# Side-chain changes in a minibinder against the UPF0102 protein SAMN02745206_00389

Target sequence: MIKFPSGALTMAPRPLESDEDFNLPGRRGRMADDRKKTGRESEAAAEDYLRRQGLRVLDRNVRCALGELDLVAQDGQQVVFVEVRSHRSRRWGRAQESVTFAKRKKIVQLALWYLKSRSLQGVSVRFDVVVVHWNEGRPDVSWIPNAFDADGAV

Starting binder sequence: HWRIRRVRRLMRIVDRITDRILAGFVRRYEELMRRKRELGEGSDEVDRQLERLGESYSTAVNIYLAIMRFLERLLARLQ

Predicted starting complex, target first:
């Protein structure tokens, strides 16, 4: 059975209000292309940052029946599931940098899928968030280790 | 304490059962993806089966996590 790290399974629940990213695939046009390009650039910046912090990146954009994991990395013996968020310099029209409760639950489900599909059992896991702020084409990366636990609580 | 041991035993049983169920979902997903590659894009039936699989998997995981959360809280009260 897939197991979560012993210390990460119990935390005080702290659900965040969700304005879940309502990313509707099929929204046509250049705005969809720009979002995909920005997302890929933000994931690359996050990946580079995490490597500089000593993490080994295991996988990117892992897809399954439920959706996609942004980054999977290894920090020593821990498998780290990383959600990448990005913010542009414009303040309005963007979601807050927090990951919604619904999205955190989805990430936990995807993590279990990943672990089972790679036959990784009994490993210690954690869930990190990386926020990329784009200031005039330069990425400013904020890393939030242990951003939520296996129950999706902060 | 014997109640603590019973709860831990139950947690192991739930883990074992869930592991077998999730492995089944992973195998079914791989089978459906193989069929989709063989049939090409636009296989509506395979896509519907993939969607149903995702919903069933999500339900199974949510039930597992709810049971384990309850059992962990019970275990904490006994200690």
């Amino acid at each position: 059975m897939i197991k979560f790290p012993s210390g990460a399974l119990t935390m005080a629940p702290r659900p965040l209000e969700s304005d879940e990213d309502f990313n509707l695939p099929g929204r046509r046009g250049r705005m969809a292309d720009d979002r995909k390009k920005t997302g890929r650039e933000s994931e690359a910046a996050a990946e580079d940052y995490l490597r500089r912090q000593g993490l080994r990146v295991l996988d990117r954009n892992v897809r399954c029946a439920l959706g996609e994991l942004d980054l999977v990395a290894q920090d020593g013996q821990q498998v780290v599931f990383v959600e990448v968020r990005s913010h542009r310099s414009r303040r309005w029209g963007r979601a807050q940098e927090s990951v919604t409760f619904a999205k955190r639950k989805k990430i936990v489900q995807l993590a279990l899928w990943y672990l089972k599909s790679r036959s990784l059992q009994g490993v210690s896991v954690r869930f990190d968030v990386v926020v990329v702020h784009w200031n005039e084409g330069r990425p400013d990366v904020s890393w939030i280790p242990n951003a939520f636990d296996a129950d999706g609580a902060v | 304490h014997w109640r603590i041991r019973r709860v831990r035993r139950l947690m192991r049983i739930v883990d074992r059962i869930t592991d077998r169920i999730l492995a089944g979902f992973v195998r079914r997903y791989e089978e459906l993806m193989r069929r989709k590659r063989e049939l090409g894009e636009g296989s509506d039936e395979v896509d519907r089966q993939l969607e149903r699989l995702g919903e069933s998997y999500s339900t199974a995981v949510n039930i597992y996590l709810a049971i384990m959360r309850f059992l962990e809280r019970l275990l904490a009260r006994l200690q």

The target is the UPF0102 protein SAMN02745206_00389 from Syntrophobacteraceae, and the binder is a helical design of 79 residues. The site on the target includes a helical surface bearing Gln109, Leu112, Trp113 and Lys116, together with a loop running from Arg63 to Leu66. The target's N-terminal residues and Asp151 also lie at the site. All structures and binding outcomes described here come from prediction, not experiment.

In the starting design, the binder's first helix presents Asp19 to target Lys116, and Val26 and Tyr29 to target Trp113. Its second helix places Tyr57 against target Leu66 and Trp113, while binder Ser58 and Asn62 hydrogen-bond to target Gln109. Each variant makes one change to the binder of the best design so far and is compared with that design.

## Y29F

Replacing Tyr29 in the binder's first helix with phenylalanine is predicted to diminish binding. The tyrosine rests against target Cys64, Ala65 and Trp113. Phenylalanine keeps the Ala65 and Trp113 contacts but loses Cys64, and binder Val26 also loses contact with target Trp113. The hydroxyl may therefore help seat this part of the helix, and Tyr29 stays.

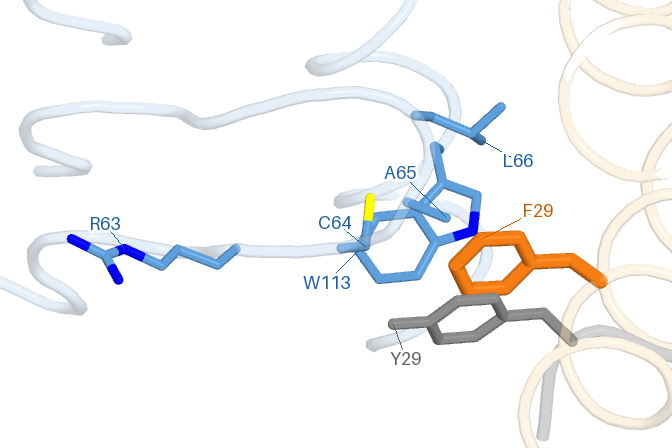
Y29F beside target Arg63 to Leu66 and Trp113, with the old side chain in gray, the new one in orange and target residues in blue. Each close-up shows one of several predicted models, with close polar atoms joined by dashes; the discussion ignores those that don't recur across predictions.

## R69M

Methionine in place of Arg69, in the binder's second helix, leaves the modelled interaction about as strong as before. The salt bridge to target Asp151 disappears, although methionine still touches that residue. The binder shifts, bringing its Met69 and Leu65 against target Val154. Either the salt bridge contributes little or the new nonpolar contacts offset its loss. The change is not carried forward.

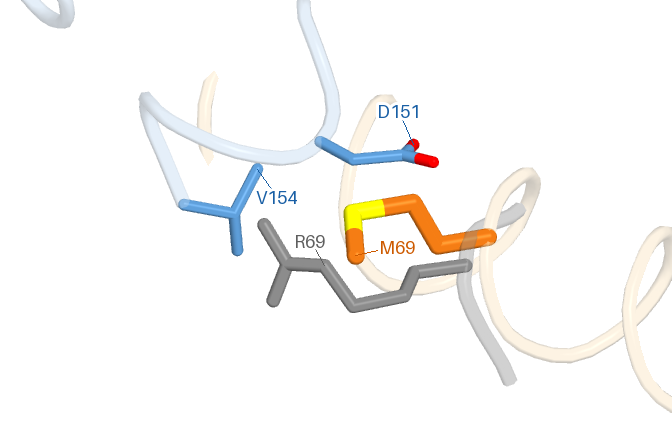
R69M with target Asp151 and Val154.

## R73F

The R73F change, farther along the second helix, is predicted to be tolerated without benefit. Neither arginine nor phenylalanine makes a persistent contact with the target, which probably explains why exchanging a charge for an aromatic ring matters so little. The binder keeps Arg73.

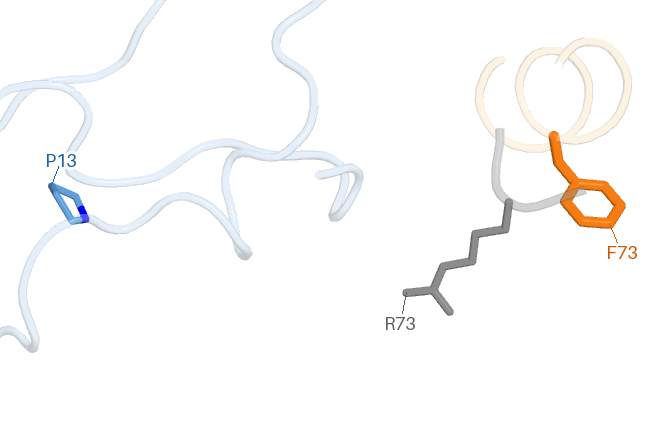
R73F with target Pro13.

## Y57Q

A variant with glutamine at position 57 of the second helix is expected to be a weaker binder. The original tyrosine lies against target Leu66, Gln109 and Trp113 and hydrogen-bonds to the backbone of Gln109 and Trp113. The variant cannot be placed reliably on the target, so its contacts are unknown. A polar amide is plausibly a poor partner for the leucine and tryptophan side chains here, and the change is dropped.

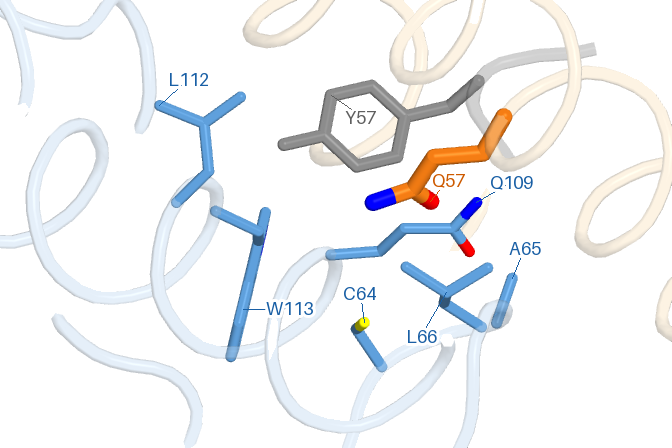
Y57Q with target Leu66, Gln109, Trp113 and neighbouring residues.

## D19H

The modelled interaction gets weaker when histidine replaces Asp19 in the binder's first helix. Aspartate forms a salt bridge with target Lys116, whereas the variant yields no dependable bound arrangement. Histidine is bulkier and lacks the negative charge, so loss of the ion pair is a likely cause. Asp19 is retained.

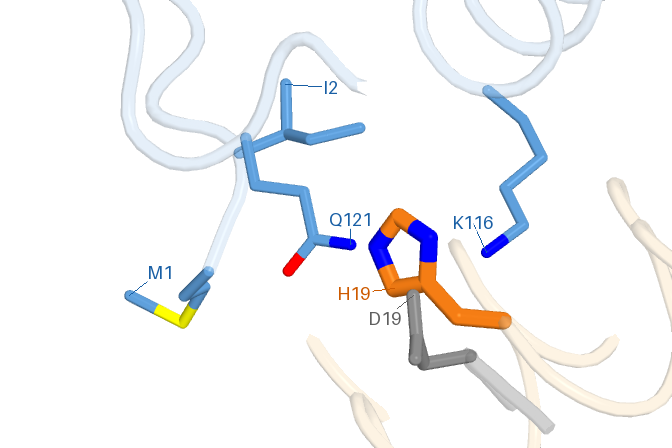
D19H with target Met1, Ile2, Lys116 and Gln121.

## Y57F

Phenylalanine at binder position 57 leaves predicted binding essentially unchanged. In a shifted pose, the ring still meets target Leu66 and Trp113, but the contact with target Gln109 and the backbone hydrogen bonds are gone. This suggests that nonpolar contact matters more at this position than the tyrosine hydroxyl does. The starting design remains the best design so far.

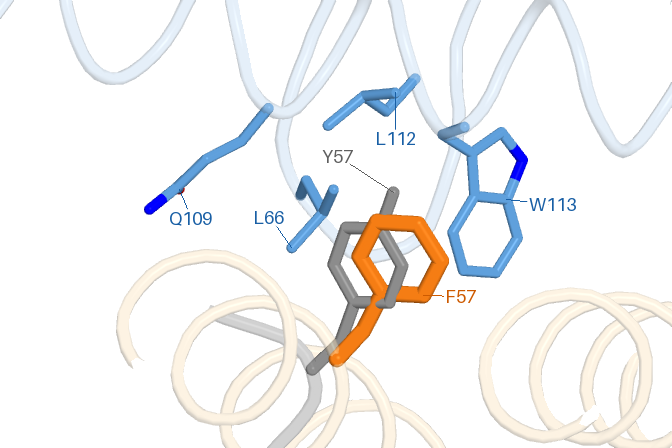
Y57F with target Leu66, Gln109, Leu112 and Trp113.

## Y57I

Isoleucine at the same position is predicted to be damaging. Like phenylalanine, it touches target Leu66 and Trp113 and gives up the tyrosine's other contacts. As the binder moves, its Tyr29 gains a hydrogen bond to the backbone of target Arg63, and its Leu53 reaches target Ala65. These contacts do not explain the decline, though a short, β-branched side chain may fill the space less well than a ring. The change is set aside.

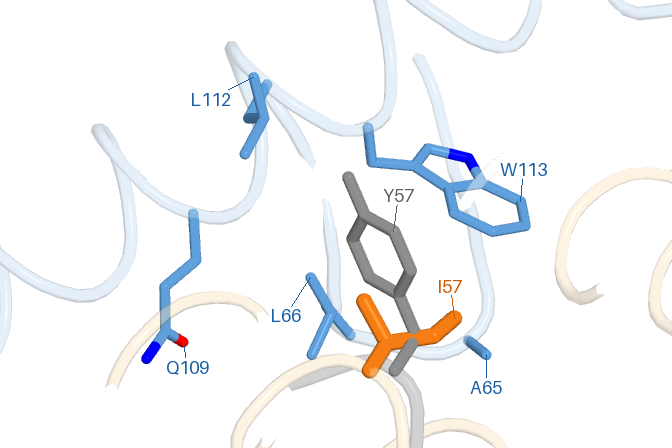
Y57I with target Ala65, Leu66, Gln109, Leu112 and Trp113.

## N62H

Exchanging Asn62 in the binder's second helix for histidine is predicted to diminish binding sharply. Asparagine hydrogen-bonds to target Gln109, and with histidine the model no longer settles on a convincing complex. Imidazole can form hydrogen bonds too, but its size and geometry may not suit this spot. The binder keeps Asn62.

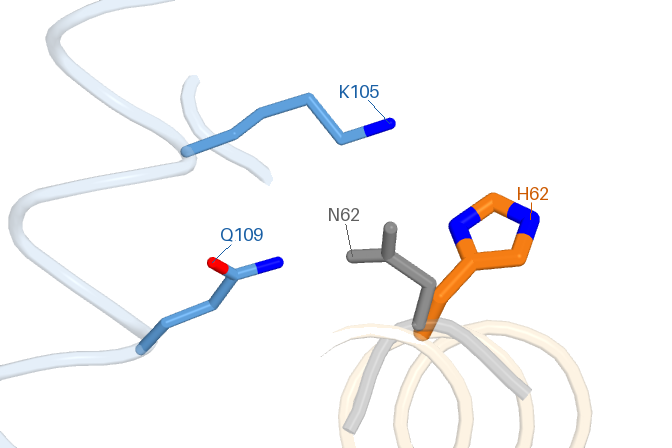
N62H with target Lys105 and Gln109.

## G54Y

With tyrosine in place of Gly54 in its second helix, the design is expected to be a weaker binder. Glycine only grazes target Ala65 and Leu66, and the variant's position on the target is uncertain. A large ring probably has too little room where the helix passes this loop, and the change is not kept.

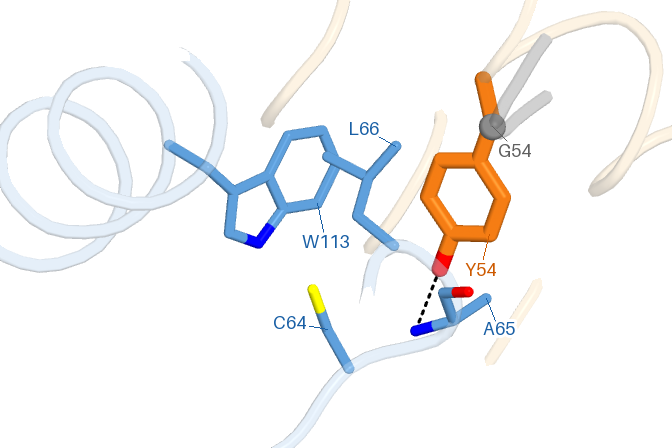
G54Y with target Cys64, Ala65, Leu66 and Trp113.

## Y29W

Tryptophan at binder position 29 makes the modelled interaction weaker. It preserves the tyrosine's contacts with target Cys64, Ala65 and Trp113 and adds target Arg63, so the contacts alone do not account for the result. Touching more of the target need not mean fitting it better. Tyr29 remains in place.

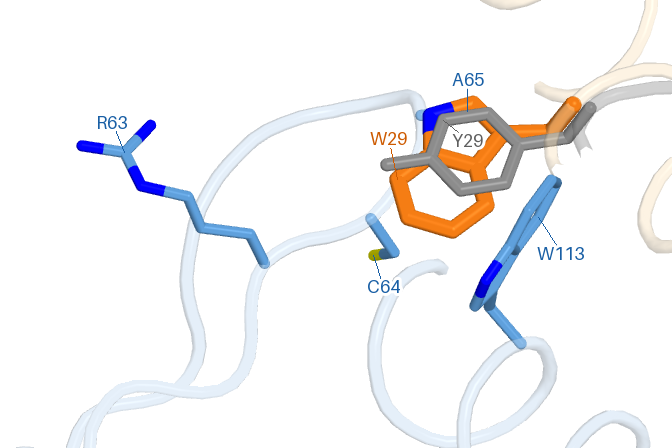
Y29W with target Arg63, Cys64, Ala65 and Trp113.

## Y57M

Methionine at binder position 57 is predicted to boost binding greatly. It keeps the contacts with target Leu66 and Trp113 and reaches target Cys64, while giving up target Gln109 and the tyrosine's backbone hydrogen bonds. The binder also resettles. Its Asp15 forms a salt bridge with target Lys116, its Thr18 rests against the same lysine, and its Leu53 meets target Ala65, while its Arg69 no longer lies against target Asp151.

A flexible, unbranched nonpolar chain may fit between the target's loop and Trp113 better than a ring or a branched chain, allowing the first helix to engage target Lys116 more fully. The new contact from binder Leu53 is unlikely to be sufficient, since it also appears with Y57I. The Y57M variant becomes the best design so far.

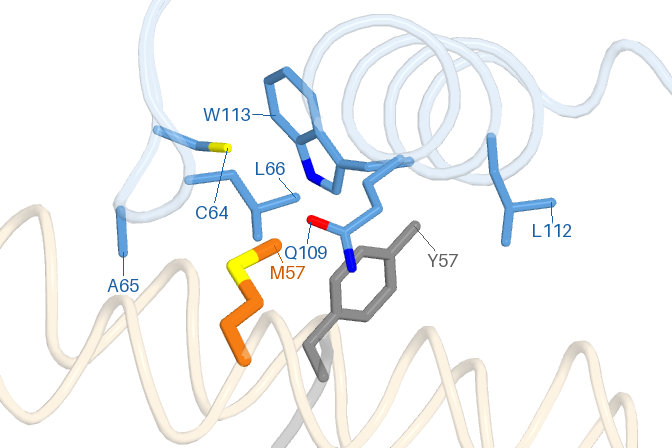
Y57M with target Cys64, Ala65, Leu66, Gln109, Leu112 and Trp113.

## D19I

On the Met57 background, isoleucine at binder position 19 is predicted to be severely damaging. It removes the carboxylate that pairs with target Lys116, and no reliable binding mode emerges. Together with D19H, this points to a need for negative charge at position 19, even with binder Asp15 now available to the same lysine. Asp19 stays.

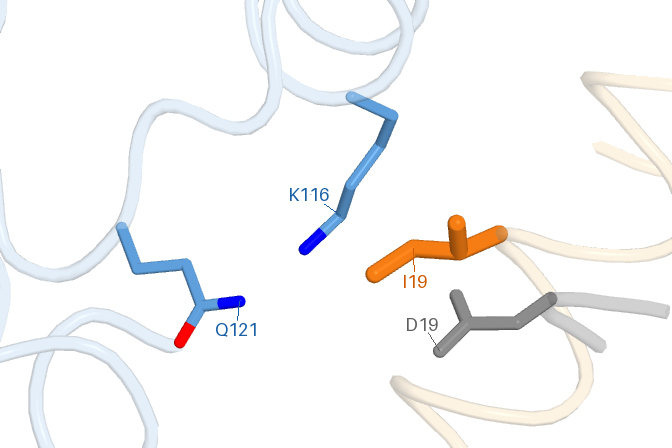
D19I with target Lys116 and Gln121.

## G54S

The modelled interaction weakens when serine replaces binder Gly54. Where glycine only brushes target Ala65 and Leu66, serine makes a hydrogen bond to the Ala65 backbone. That bond apparently fails to repay the cost of crowding the loop or of taking a hydroxyl out of water. As tyrosine is also unfavorable, the absence of a side chain may be what suits this position. Glycine is retained.

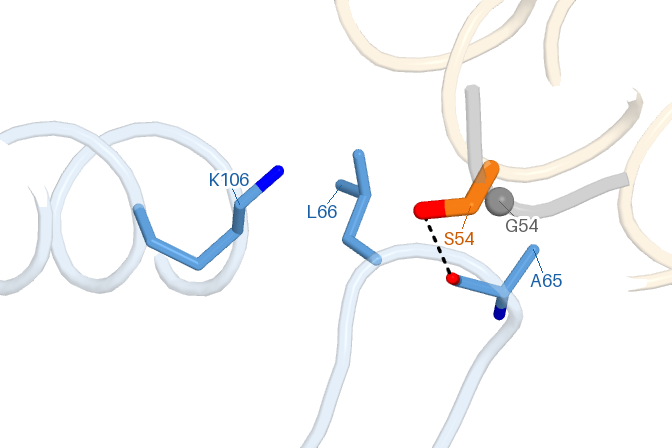
G54S with target Ala65, Leu66 and Lys106.

## V26D

Aspartate in place of Val26, in the binder's first helix, is predicted to be advantageous. Valine simply rests against target Trp113, whereas aspartate keeps that contact and adds a hydrogen bond to it. Binder Met57 also gains a contact with target Ala65. Although tryptophan is largely nonpolar, its indole NH can donate a hydrogen bond to a carboxylate, which offers a likely reason for the gain. The design carrying V26D and Y57M is now the best design so far.

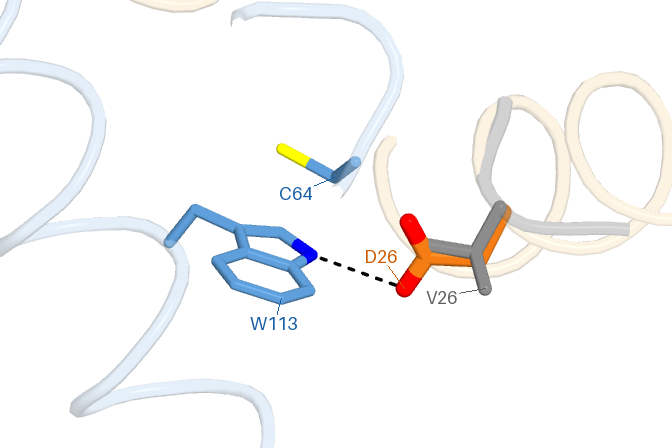
V26D with target Cys64 and Trp113.

## V61T

Changing Val61 in the binder's second helix to threonine has no appreciable effect on predicted binding. Valine touches target Gln109 in this background, and threonine touches both Gln109 and target Leu112. The side chains are similar in size and branching, and the new hydroxyl shows no hydrogen bond to the target, so shape may be what counts. Val61 is kept.

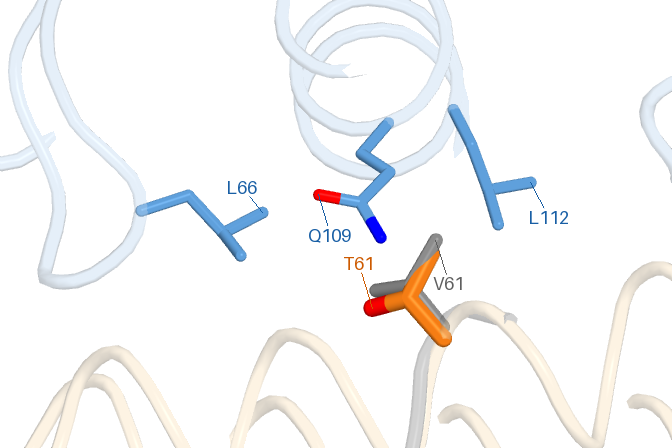
V61T with target Leu66, Gln109 and Leu112, the old binder superimposed on the new pose.

## Y29Q

The variant with glutamine at binder position 29 is expected to bind more weakly. In the best design so far, Tyr29 lies along target Arg63, Cys64 and Ala65. Glutamine instead touches Cys64 and hydrogen-bonds to the Ala65 backbone. The binder shifts, so that its Met33 meets target Phe22 and its Arg69 hydrogen-bonds to the backbone of target Ala150.

Meanwhile, binder Asp26 and Met57 lose their packing against target Trp113, and the backbone hydrogen bond from binder Ser58 to target Gln109 disappears. These losses at the center of the site probably outweigh the new contacts, and the change is discarded.

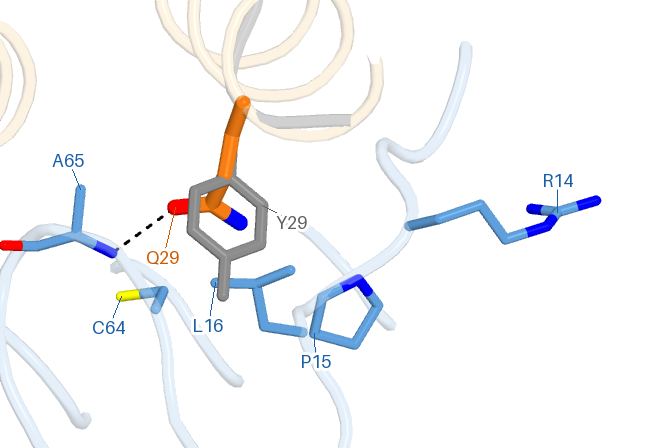
Y29Q with target Arg14, Pro15, Leu16, Cys64 and Ala65, the old binder superimposed on the new pose.

## L65I

Isoleucine at position 65 of the binder's second helix is predicted to be tolerated, with binding about level. It contacts target Leu112 just as leucine does, suggesting that either aliphatic shape can cover this patch. The binder keeps Leu65.

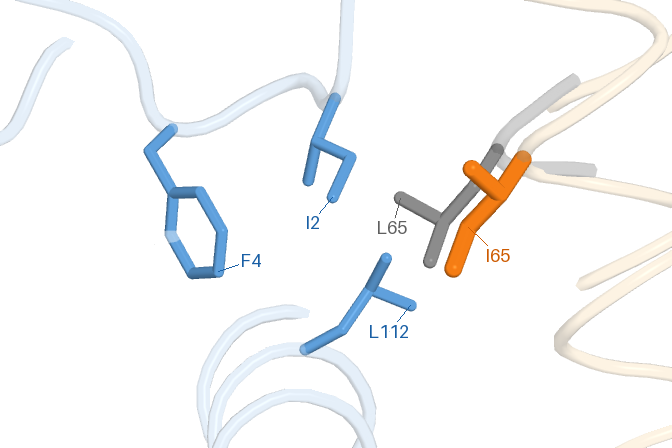
L65I with target Ile2, Phe4 and Leu112.

## N62T

The modelled interaction holds steady when threonine replaces binder Asn62. Threonine preserves the hydrogen bond to target Gln109. Set beside N62H, this suggests that the position accepts compact hydrogen-bonding side chains more readily than a ring. With no gain, the change is not adopted.

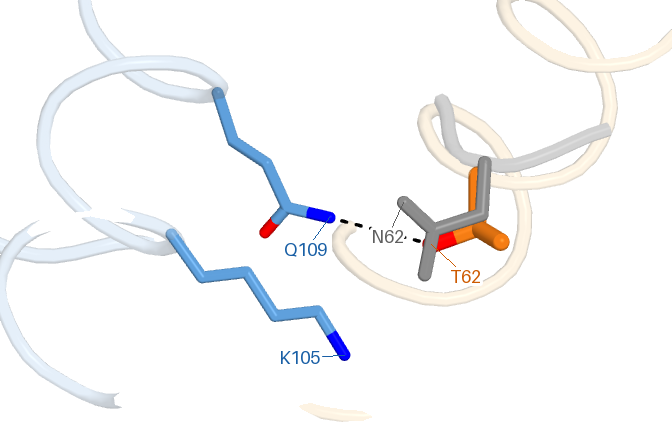
N62T with target Lys105 and Gln109.

## M57W

Replacing binder Met57 with tryptophan is expected to give a much weaker binder. Methionine nestles among target Cys64, Ala65, Leu66 and Trp113, whereas the tryptophan variant has no trustworthy placement. The rigid indole is probably too large for a space that accepts a single ring and favors a flexible chain. Met57 is retained.

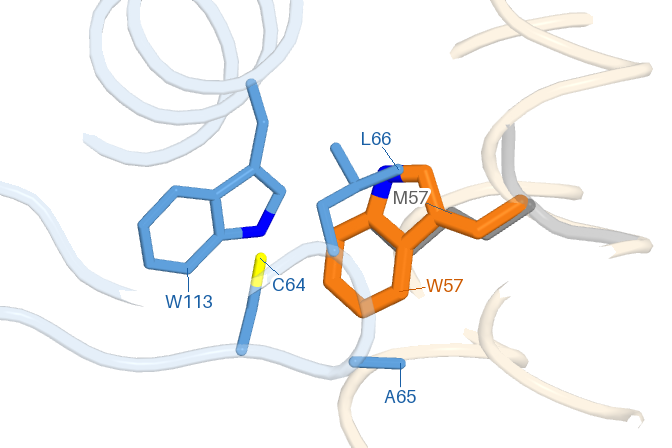
M57W with target Cys64, Ala65, Leu66 and Trp113, the variant superimposed on the earlier design's pose.

## The design with V26D and Y57M

The best design overall carries V26D and Y57M. It is predicted to bind far more strongly than the starting design, and its interface is modelled with confidence.

Final binder sequence: HWRIRRVRRLMRIVDRITDRILAGFDRRYEELMRRKRELGEGSDEVDRQLERLGESMSTAVNIYLAIMRFLERLLARLQ

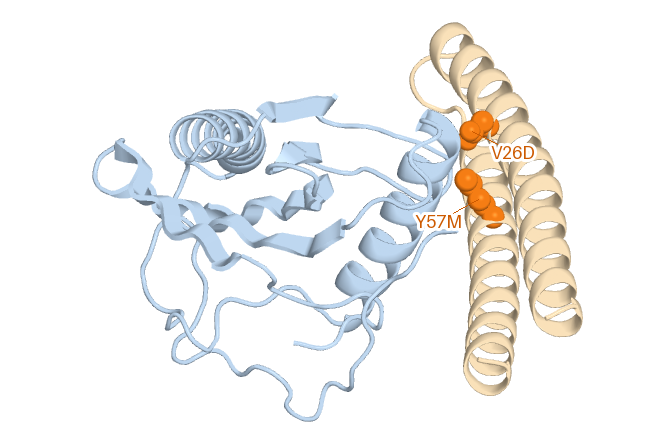
The whole final complex, with the target in pale blue, the binder in pale orange and the side chains changed by V26D and Y57M as orange spheres.

## What the predictions favor against this target

The predictions favor a binder that fits closely between target Trp113 and the loop from Arg63 to Leu66. At binder position 57, flexible, nonpolar methionine does best among the residues tried. Tyrosine and phenylalanine are intermediate, while glutamine, isoleucine and tryptophan are best avoided. Nearby on the binder, position 26 benefits from an aspartate that hydrogen-bonds to target Trp113, position 29 prefers tyrosine to phenylalanine, tryptophan or glutamine, and position 54 prefers glycine to serine or tyrosine.

Target Lys116 calls for acidic partners, supplied by binder Asp15 and Asp19, and replacing Asp19 with histidine or isoleucine is predicted to be damaging. Target Gln109 forms hydrogen bonds with binder Ser58 and with a compact polar residue at position 62, where asparagine or threonine serves and histidine does not.

Binder positions 61 and 65 accept the conservative changes tried, and nonpolar replacements at 69 and 73 bring no predicted benefit. An extra contact or hydrogen bond is not enough by itself to strengthen the modelled interaction. The predictions favor additions that leave room for the target's loop and preserve the contacts with its Gln109, Trp113 and Lys116.